# Fitting a nanobody to a nucleotidyltransferase domain

How can a few protein loops grip a surface that mixes aromatic rings with acidic side chains? The rings offer nonpolar packing, while the carboxylates need water or polar partners. This problem arises on a nucleotidyltransferase domain-containing protein from Beutenbergiaceae. All structures and effects here come from computer prediction, and none has been confirmed by experiment.

Target: MEGDLLRIGRHRATLAEVEETFVYRAPFVHERKVLWEAFSVYRSLIGRYLPSVRYWINGGFATHKAWAPPDDIDVCVIAPPADYEAAGPVLFDLFTDTGPPRVQPMSGLVDAFPMPGGLKEDGAYWYDLWSQVRGADGNRDYSRSKGFLEVMPDEHQ

Starting nanobody: QVKLEESGGGLVQAGRSLRLSCAASEHFFSSLPVGWFRQAPGKERESVAVIRWLIGYTSYADSVKGRFTISRDNAKKTLYLQMNSLKPEDTAVYYCAARGPRGSEFDSWGQGTQVTVSS

The predicted pose of the binder on its target:
């Protein structure tokens, strides 16, 4: 962490490491715990249809900002294109519809975007987008860059 | 940046059909939304139809449901809008749009194609 932001880069962490750092060792523990539990249920739902799924985590949840609790947890849901094709329309409610109106999974607690695994251009787009820093007014701060999280399997599970 | 070019507009009699095409200079990212918008004279631009290719999701404005169909041809890098049972109130400039490199909602746009529906 540099200040309240991750350094630029894709930071690999287990679910346990993410929970420790961004729930229990971050401001607004109670609010963050609710988001983490929502993400846990979300991962169970996704796993029913996308067996090889991986996750990137970003947004206010992936910071230690002290001004306000994060409203949601931002995730990219990474799976092979073939798995997305096989799952079909059962996935419709498990991803954010940017609208209007904007609709997010888990009663708005999870902000989820699909990403095809193995397509470098799609990965580069999200890497660049999620390295951007935005101020409270929603405008990009071009003087700064930040990191985000890549979820890794637990060693003992 | 993807460049978008619409075609297929024109003057058409009410009750008839028209098919719009949107050609892209580069392939669309499969994880990002792409869609059709329209702007009638004196009105705000409105969403007509949006597709999210990776999950196969489509959405339509209430005013066009059952009459318009969005589709794609990945090999041709082309997005289509089939407009059936056209009404005079469908008269507008139609735009193709995609989410661009800045990450804003629909920040890459075509120049538009005029559709005019006569009684």
């Amino acid at each position: 962490m540099e200040g309240d932001l991750l350094r630029i880069g894709r930071h690999r962490a287990t679910l346990a490491e993410v929970e420790e750092t961004f729930v229990y060792r971050a401001p607004f523990v109670h609010e963050r715990k609710v988001l983490w539990e929502a993400f846990s249920v979300y991962r169970s739902l996704i796993g029913r249809y996308l067996p090889s799924v991986r996750y990137w985590i970003n947004g206010g949840f992936a910071t230690h900002k002290a001004w306000a609790p994060p409203d949601d947890i931002d995730v990219c849901v990474i799976a092979p294109p073939a798995d997305y094709e096989a799952a079909g329309p059962v996935l419709f409610d498990l991803f954010t519809d940017t609208g209007p109106p904007r609709v997010q999974p888990m009663s708005g607690l999870v902000d989820a975007f699909p990403m095809p695994g193995g397509l470098k251009e799609d990965g580069a787009y999200w890497y660049d987008l999620w390295s951007q820093v935005r101020g409270a007014d929603g405008n990009r701060d071009y003087s700064r860059s930040k990191g985000f999280l890549e979820v890794m399997p637990d060693e003992h599970q | 940046q993807v460049k978008l070019e619409e075609s297929g507009g024109g003057l058409v009699q009410a009750g008839r059909s028209l098919r719009l095409s949107c050609a892209a200079s580069e392939h669309f990212f499969s994880s990002l939304p792409v869609g059709w918008f329209r702007q009638a004279p004196g009105k705000e631009r409105e969403s007509v139809a949006v597709i999210r290719w990776l999950i196969g999701y489509t959405s339509y404005a209430d005013s066009v449901k059952g009459r318009f169909t969005i589709s794609r041809d990945n090999a041709k890098k082309t997005l289509y809008l089939q407009m059936n049972s056209l009404k005079p109130e469908d008269t507008a400039v139609y735009y193709c749009a995609a989410r661009g490199p800045r990450g804003s909602e629909f920040d890459s746009w075509g120049q538009g194609t005029q559709v005019t529906v006569s009684s």

Numbering is sequential along each chain rather than following an antibody scheme. Residues belong to the nanobody unless marked as the target's. Each mutant is compared with its parent, the best design so far.

## Mutant 1

What does Arg52Val + Ile55Val + Gly56Phe do to CDR2?

Result: It ranks far worse. In the parent, Arg52 forms a salt bridge with target Asp97, Ile55 packs against target Tyr84, Phe95 and Pro114, and Gly56 grazes target Phe92. The mutant has no reliable pose, so its contacts are unknown, but valine cannot form that salt bridge.

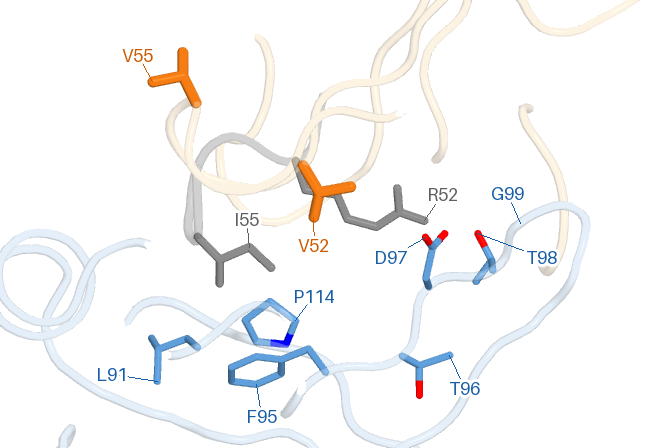
Ile55Val and Arg52Val overlaid on the parent's pose near target Phe95 and Asp97, with old side chains gray, new ones orange and target residues blue. The close-ups each come from a single predicted structure, whose polar contacts are dashed; the discussion ignores those that don't recur across predictions.

## Mutant 2

How does Arg52Asn + Leu54Met + Tyr57Asp compare?

Result: Predicted binding is much worse, with no dependable pose. The parent's Leu54 lies against target Tyr84, Pro114, Met115 and Pro116, and its Tyr57 against target Phe92. Methionine stays nonpolar, but aspartate may suit a phenyl ring poorly, and Arg52's charge is gone.

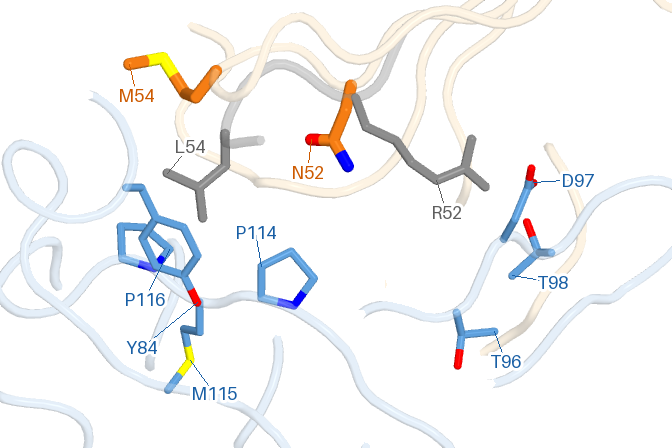
Leu54Met and Arg52Asn on the parent's pose, with target Tyr84, Asp97 and Met115.

## Mutant 3

What follows from Tyr57Ile + Gly100Val + Pro101Asn?

Result: It ranks far lower and cannot be placed reliably. In the parent's CDR3, Gly100 makes a backbone hydrogen bond to target Tyr125, which Pro101 brushes. Replacing both glycine and proline could reshape the loop.

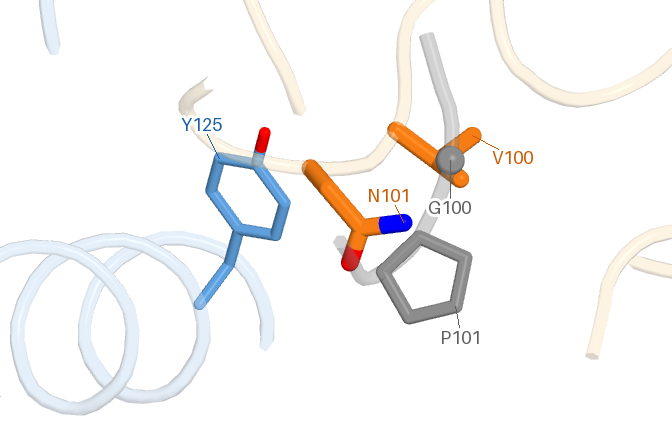
Pro101Asn and Gly100Val on the parent's pose beside target Tyr125.

## Mutant 4

Where does Phe29Tyr + Leu54Gln + Arg99Val rank?

Result: It ranks lower, and its pose is uncertain. The parent's Phe29, in CDR1, rests on target Glu121, Asp122 and Tyr125, while Arg99 makes only glancing contacts. Polar glutamine at Leu54's nonpolar patch is one possible cost.

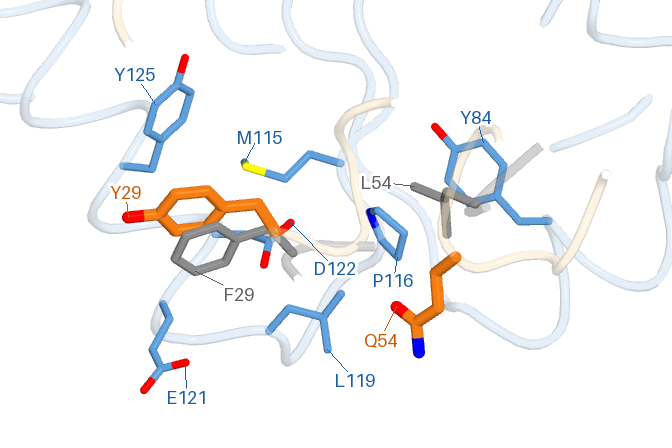
Phe29Tyr and Leu54Gln with target Tyr84, Glu121 and Tyr125.

## Mutant 5

What is the effect of Ser30Tyr + Leu32Ile + Pro101Ala?

Result: It is inferior by the score and lacks a trustworthy pose. The parent's Leu32 packs against target Tyr125 and Trp126, and Ser30 skims target Pro116, Leu119 and Asp122. Isoleucine's earlier branching or tyrosine's bulk may disturb CDR1.

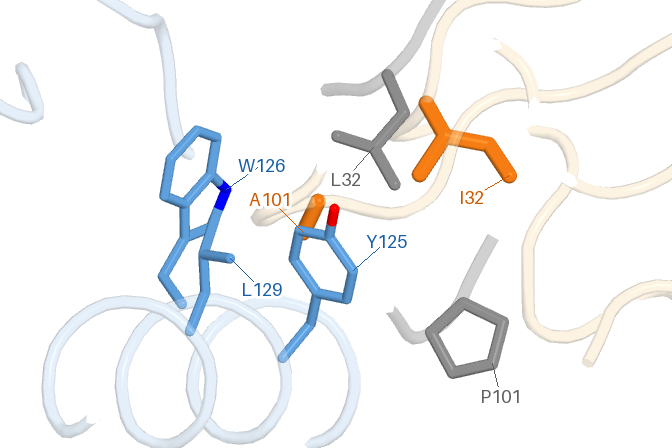
Pro101Ala and Leu32Ile on the parent's pose, with target Tyr125 and Trp126.

## Mutant 6

How does Arg52Lys + Leu54Gly + Arg102Tyr fare?

Result: It is predicted to bind worse, with no settled pose. Lysine retains the positive charge, but glycine removes all of Leu54's packing side chain, a plausible loss. The parent's Arg102 only brushes target Leu129 and Arg134.

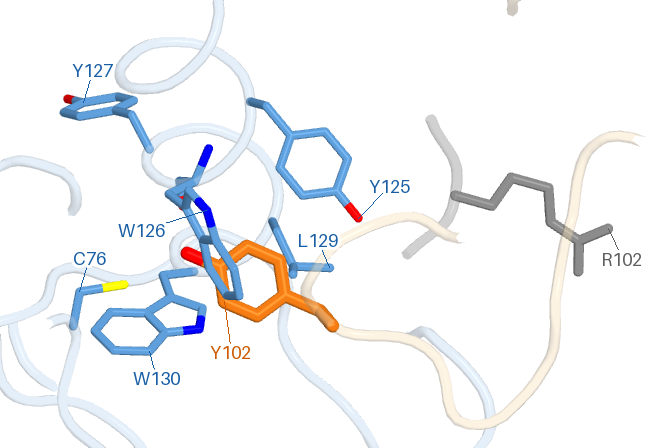
Arg102Tyr on the parent's pose, with target Trp126, Leu129 and Trp130.

## Mutant 7

What happens with Leu32Tyr + Arg52Lys + Leu54Phe?

Result: The mutant ranks far worse, and its placement is unreliable. Two packing leucines become rigid, larger rings that may not fit the same spaces. Lysine also lacks arginine's geometry for pairing with target Asp97.

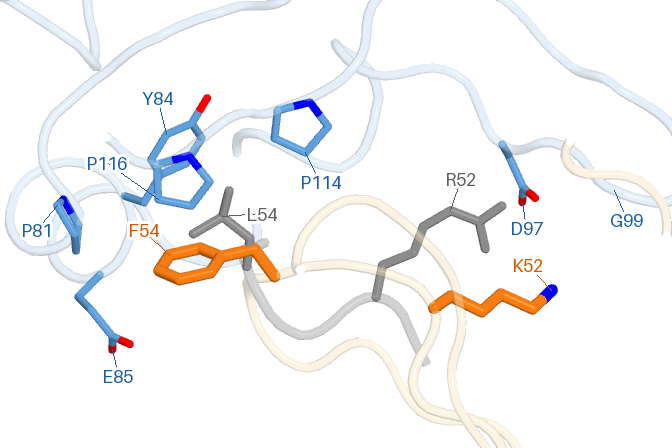
Leu54Phe and Arg52Lys with target Tyr84, Asp97 and Pro116.

## Mutant 8

How does Ser31Pro + Leu32Arg + Gly56Asp rank?

Result: It ranks much lower, without a credible pose. The parent's Ser31 hydrogen-bonds to target Asp122 and Trp126, and proline has neither a hydroxyl nor a backbone NH to offer. The other mutations add charges near the target's rings.

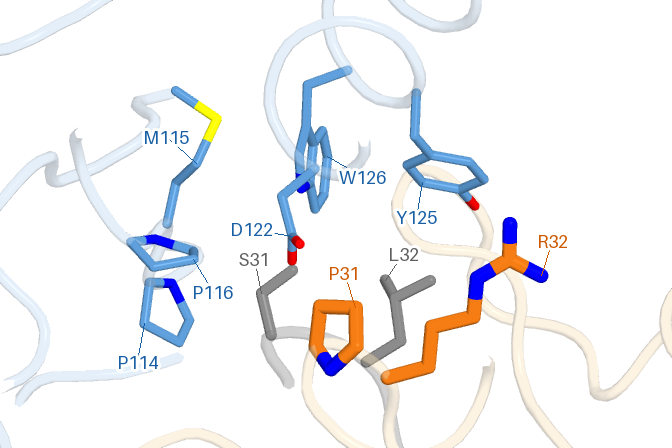
Ser31Pro and Leu32Arg on the parent's pose, with target Asp122, Tyr125 and Trp126.

## Mutant 9

What comes of Leu32Val + Leu54Thr + Gly56Ser?

Result: It is predicted to impair binding greatly, and no clear pose emerges. Valine and threonine are shorter than leucine and may fall short of target Trp126 and Tyr84, respectively.

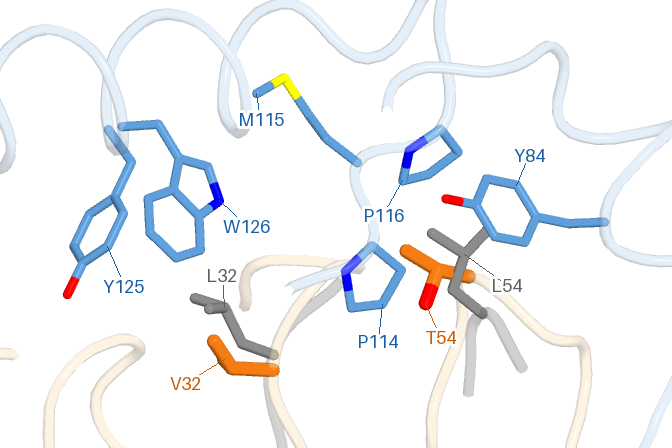
Leu54Thr and Leu32Val with target Tyr84, Pro114 and Trp126.

## Mutant 10

How does His27Thr + Leu32Tyr compare with the parent?

Result: It is far inferior by the score, with an uncertain pose. His27 has only a faint contact with target Glu121, so suspicion falls on replacing the well-packed Leu32, though neither mutation is tested alone.

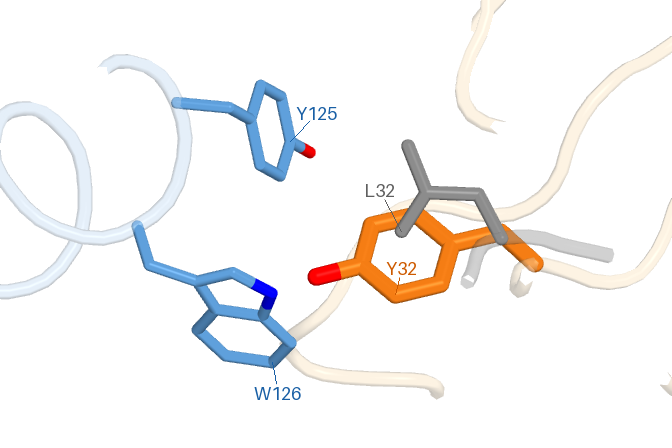
Leu32Tyr beside target Tyr125 and Trp126.

## Mutant 11

What does Leu32Ile + Leu54Trp + Arg102Leu do?

Result: It is predicted to bind much worse and has no dependable pose. All three new side chains are hydrophobic, which alone seems insufficient. Tryptophan may be too large for Leu54's spot by target Tyr84 and Pro116.

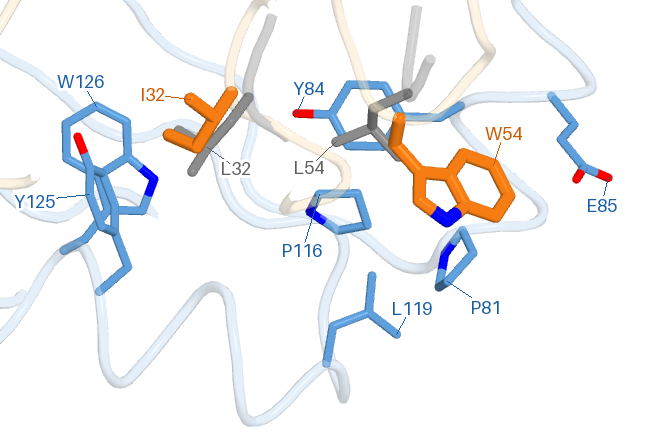
Leu54Trp and Leu32Ile with target Tyr84, Pro116 and Trp126.

## Mutant 12

Where does Ser30Thr + Tyr57Phe + Arg99Ser land?

Result: It ranks far lower, without a reliable pose. Two mutations are conservative, phenylalanine keeps a ring to offer target Phe92, and Arg99 has little contact to lose. The contacts do not explain this drop.

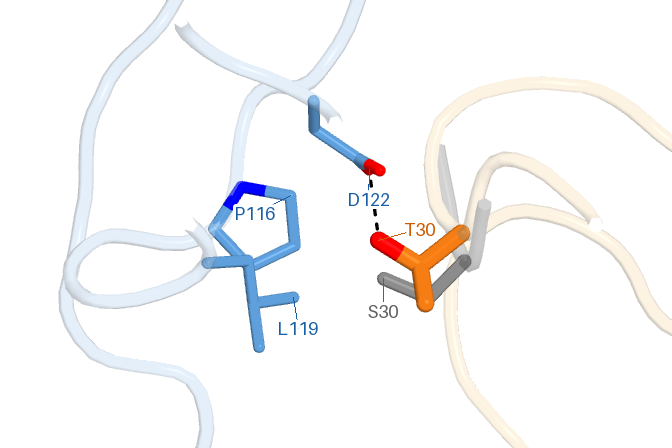
Ser30Thr near target Pro116, Leu119 and Asp122.

## Mutant 13

What is predicted for Phe29Asp + Ser31Val + Pro101Thr?

Result: It ranks far worse and cannot be positioned with confidence. Aspartate replaces a ring next to target Glu121 and Asp122, where like charges probably repel. Valine also removes Ser31's hydrogen-bonding hydroxyl.

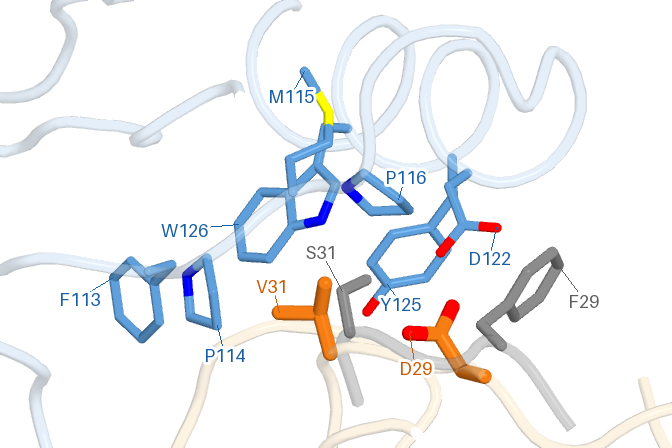
Ser31Val and Phe29Asp on the parent's pose, with target Asp122, Tyr125 and Trp126.

## Mutant 14

What does Gly100Glu + Arg102Ala do to CDR3?

Result: It is predicted to improve binding greatly and becomes the parent. The pose shifts. Glu100 packs on target Tyr125 in place of glycine's backbone hydrogen bond. Ala102, replacing a loosely engaged arginine, bonds to that tyrosine through its backbone and packs on target Trp126.

Ser30 gains a hydrogen bond to target Asp122, while Gly103's backbone and Ser104 engage target Thr98. Leu32 loses its packing, and Ser31 its bond to target Trp126. Small alanine may let CDR3 settle closer, although the two mutations cannot be credited separately.

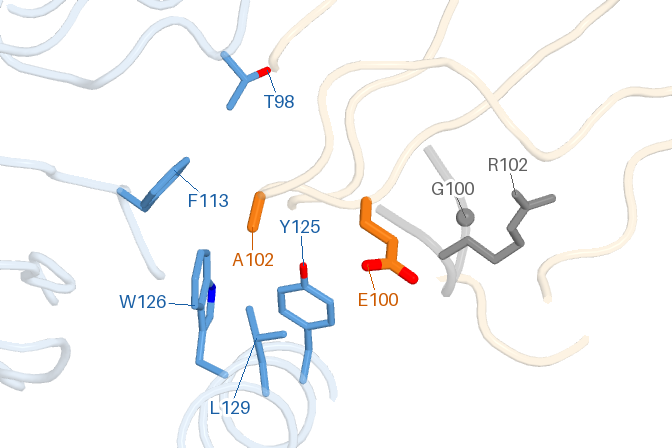
Arg102Ala and Gly100Glu, with the old binder overlaid on the new pose near target Thr98, Tyr125 and Trp126.

## Mutant 15

How does Phe29Ser + Leu32Tyr + Ala102Arg fare?

Result: It ranks lower, so the parent stays. Ser29 trades phenylalanine's packing for a hydrogen bond to target Asp122. Tyr32 reaches target Tyr125, and Ser31 bonds to the backbone of target Pro114. Arg102 packs on target Phe113, Trp126 and Leu129 but loses alanine's backbone bond, and Ser104 leaves target Thr98. The new contacts apparently do not repay these losses.

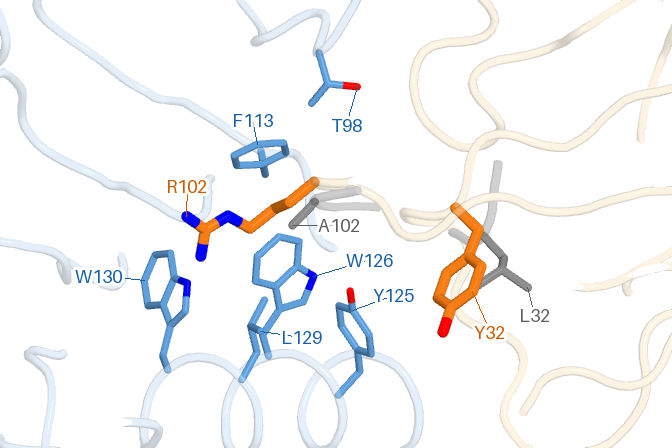
Ala102Arg and Leu32Tyr with target Phe113, Tyr125 and Trp126.

## Mutant 16

What is the effect of Tyr57Trp + Pro101Trp?

Result: Predicted binding is far worse, with no trustworthy pose. This parent's Pro101 packs on target Tyr125 and Trp126. Tryptophan may crowd those rings and loosen the loop's shape, or be too bulky at position 57 beside target Phe92.

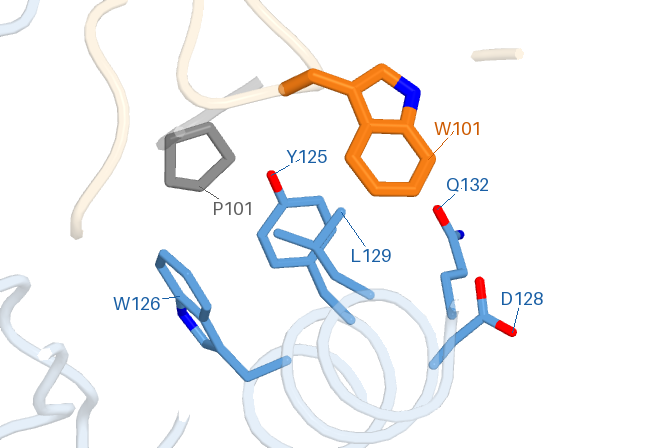
Pro101Trp on the parent's pose, with target Tyr125, Trp126 and Leu129.

## Mutant 17

How does Phe29Leu + Tyr57Ser + Arg99Lys rank?

Result: It ranks higher and is carried forward. Leu29 keeps phenylalanine's three target partners, and Ser57 still touches target Phe92, so neither contact requires a ring. Lys99 retains this parent's hydrogen bond to target Thr98 and adds one to the backbone of target Gly99, possibly helping anchor CDR3.

Elsewhere, Arg52 bonds to the backbone of target Phe95, and Ala102 reaches target Phe113. Ser30 now bonds to target Asp122 through its backbone instead, and Ser104 loses its packing.

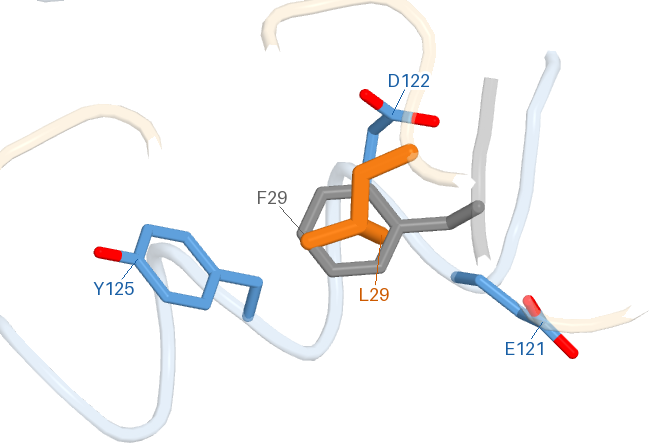
Phe29Leu with target Glu121, Asp122 and Tyr125.

## Mutant 18

What follows from Pro33Asn + Ser57Tyr + Gly103Asp?

Result: It is superior by the score and replaces the parent. The restored Tyr57 covers target Pro89 as well as Phe92. Asp103 keeps glycine's backbone bond to target Thr98, and position 33 has no steady contact before or after. Arg52 loses its bonds to the backbone of target Phe92 and Phe95, and Ile55 leaves target Pro114. Broader tyrosine packing may help, but the contacts explain the gain only partly.

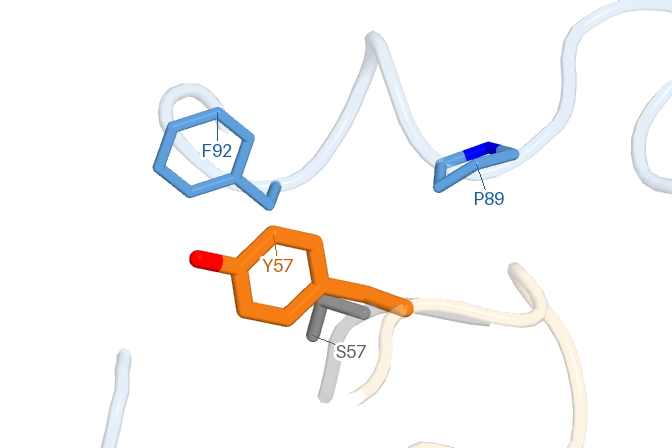
Ser57Tyr beside target Pro89 and Phe92.

## What this target asks of a binder

Mutant 18 is the best design overall, ranking far above the start with a confidently predicted interface. It carries Phe29Leu + Pro33Asn + Arg99Lys + Gly100Glu + Arg102Ala + Gly103Asp.

Final nanobody: QVKLEESGGGLVQAGRSLRLSCAASEHFLSSLNVGWFRQAPGKERESVAVIRWLIGYTSYADSVKGRFTISRDNAKKTLYLQMNSLKPEDTAVYYCAAKEPADSEFDSWGQGTQVTVSS

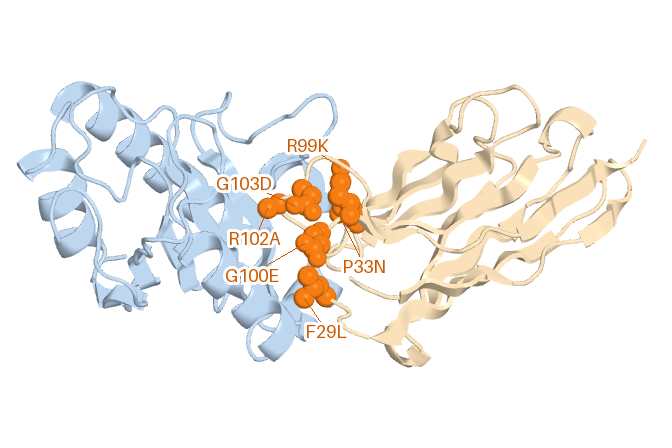
The final complex, with the target pale blue, the binder pale orange and side chains that differ from the start as orange spheres.

Because mutations come in groups, single-position preferences remain inferences. In CDR1, the predictions favor nonpolar Leu29 against target Glu121, Asp122 and Tyr125, with Ser30 and Ser31 hydrogen-bonding to target Asp122. In CDR2, they favor aliphatic Leu54 and Ile55 around target Tyr84, and Tyr57 over target Pro89 and Phe92. In CDR3, they favor Glu100, Pro101 and small Ala102 along the target helix bearing Tyr125 and Trp126, with Lys99 and the Asp103 backbone bonding to target Thr98.

The predictions argue against aspartate at position 29, tryptophan at 57 together with 101, and replacing Ser31, Arg52, Leu54 or Pro101, since every mutant that changes one of these ranks lower. Overall, they favor close-fitting side chains and backbone hydrogen bonds over added bulk.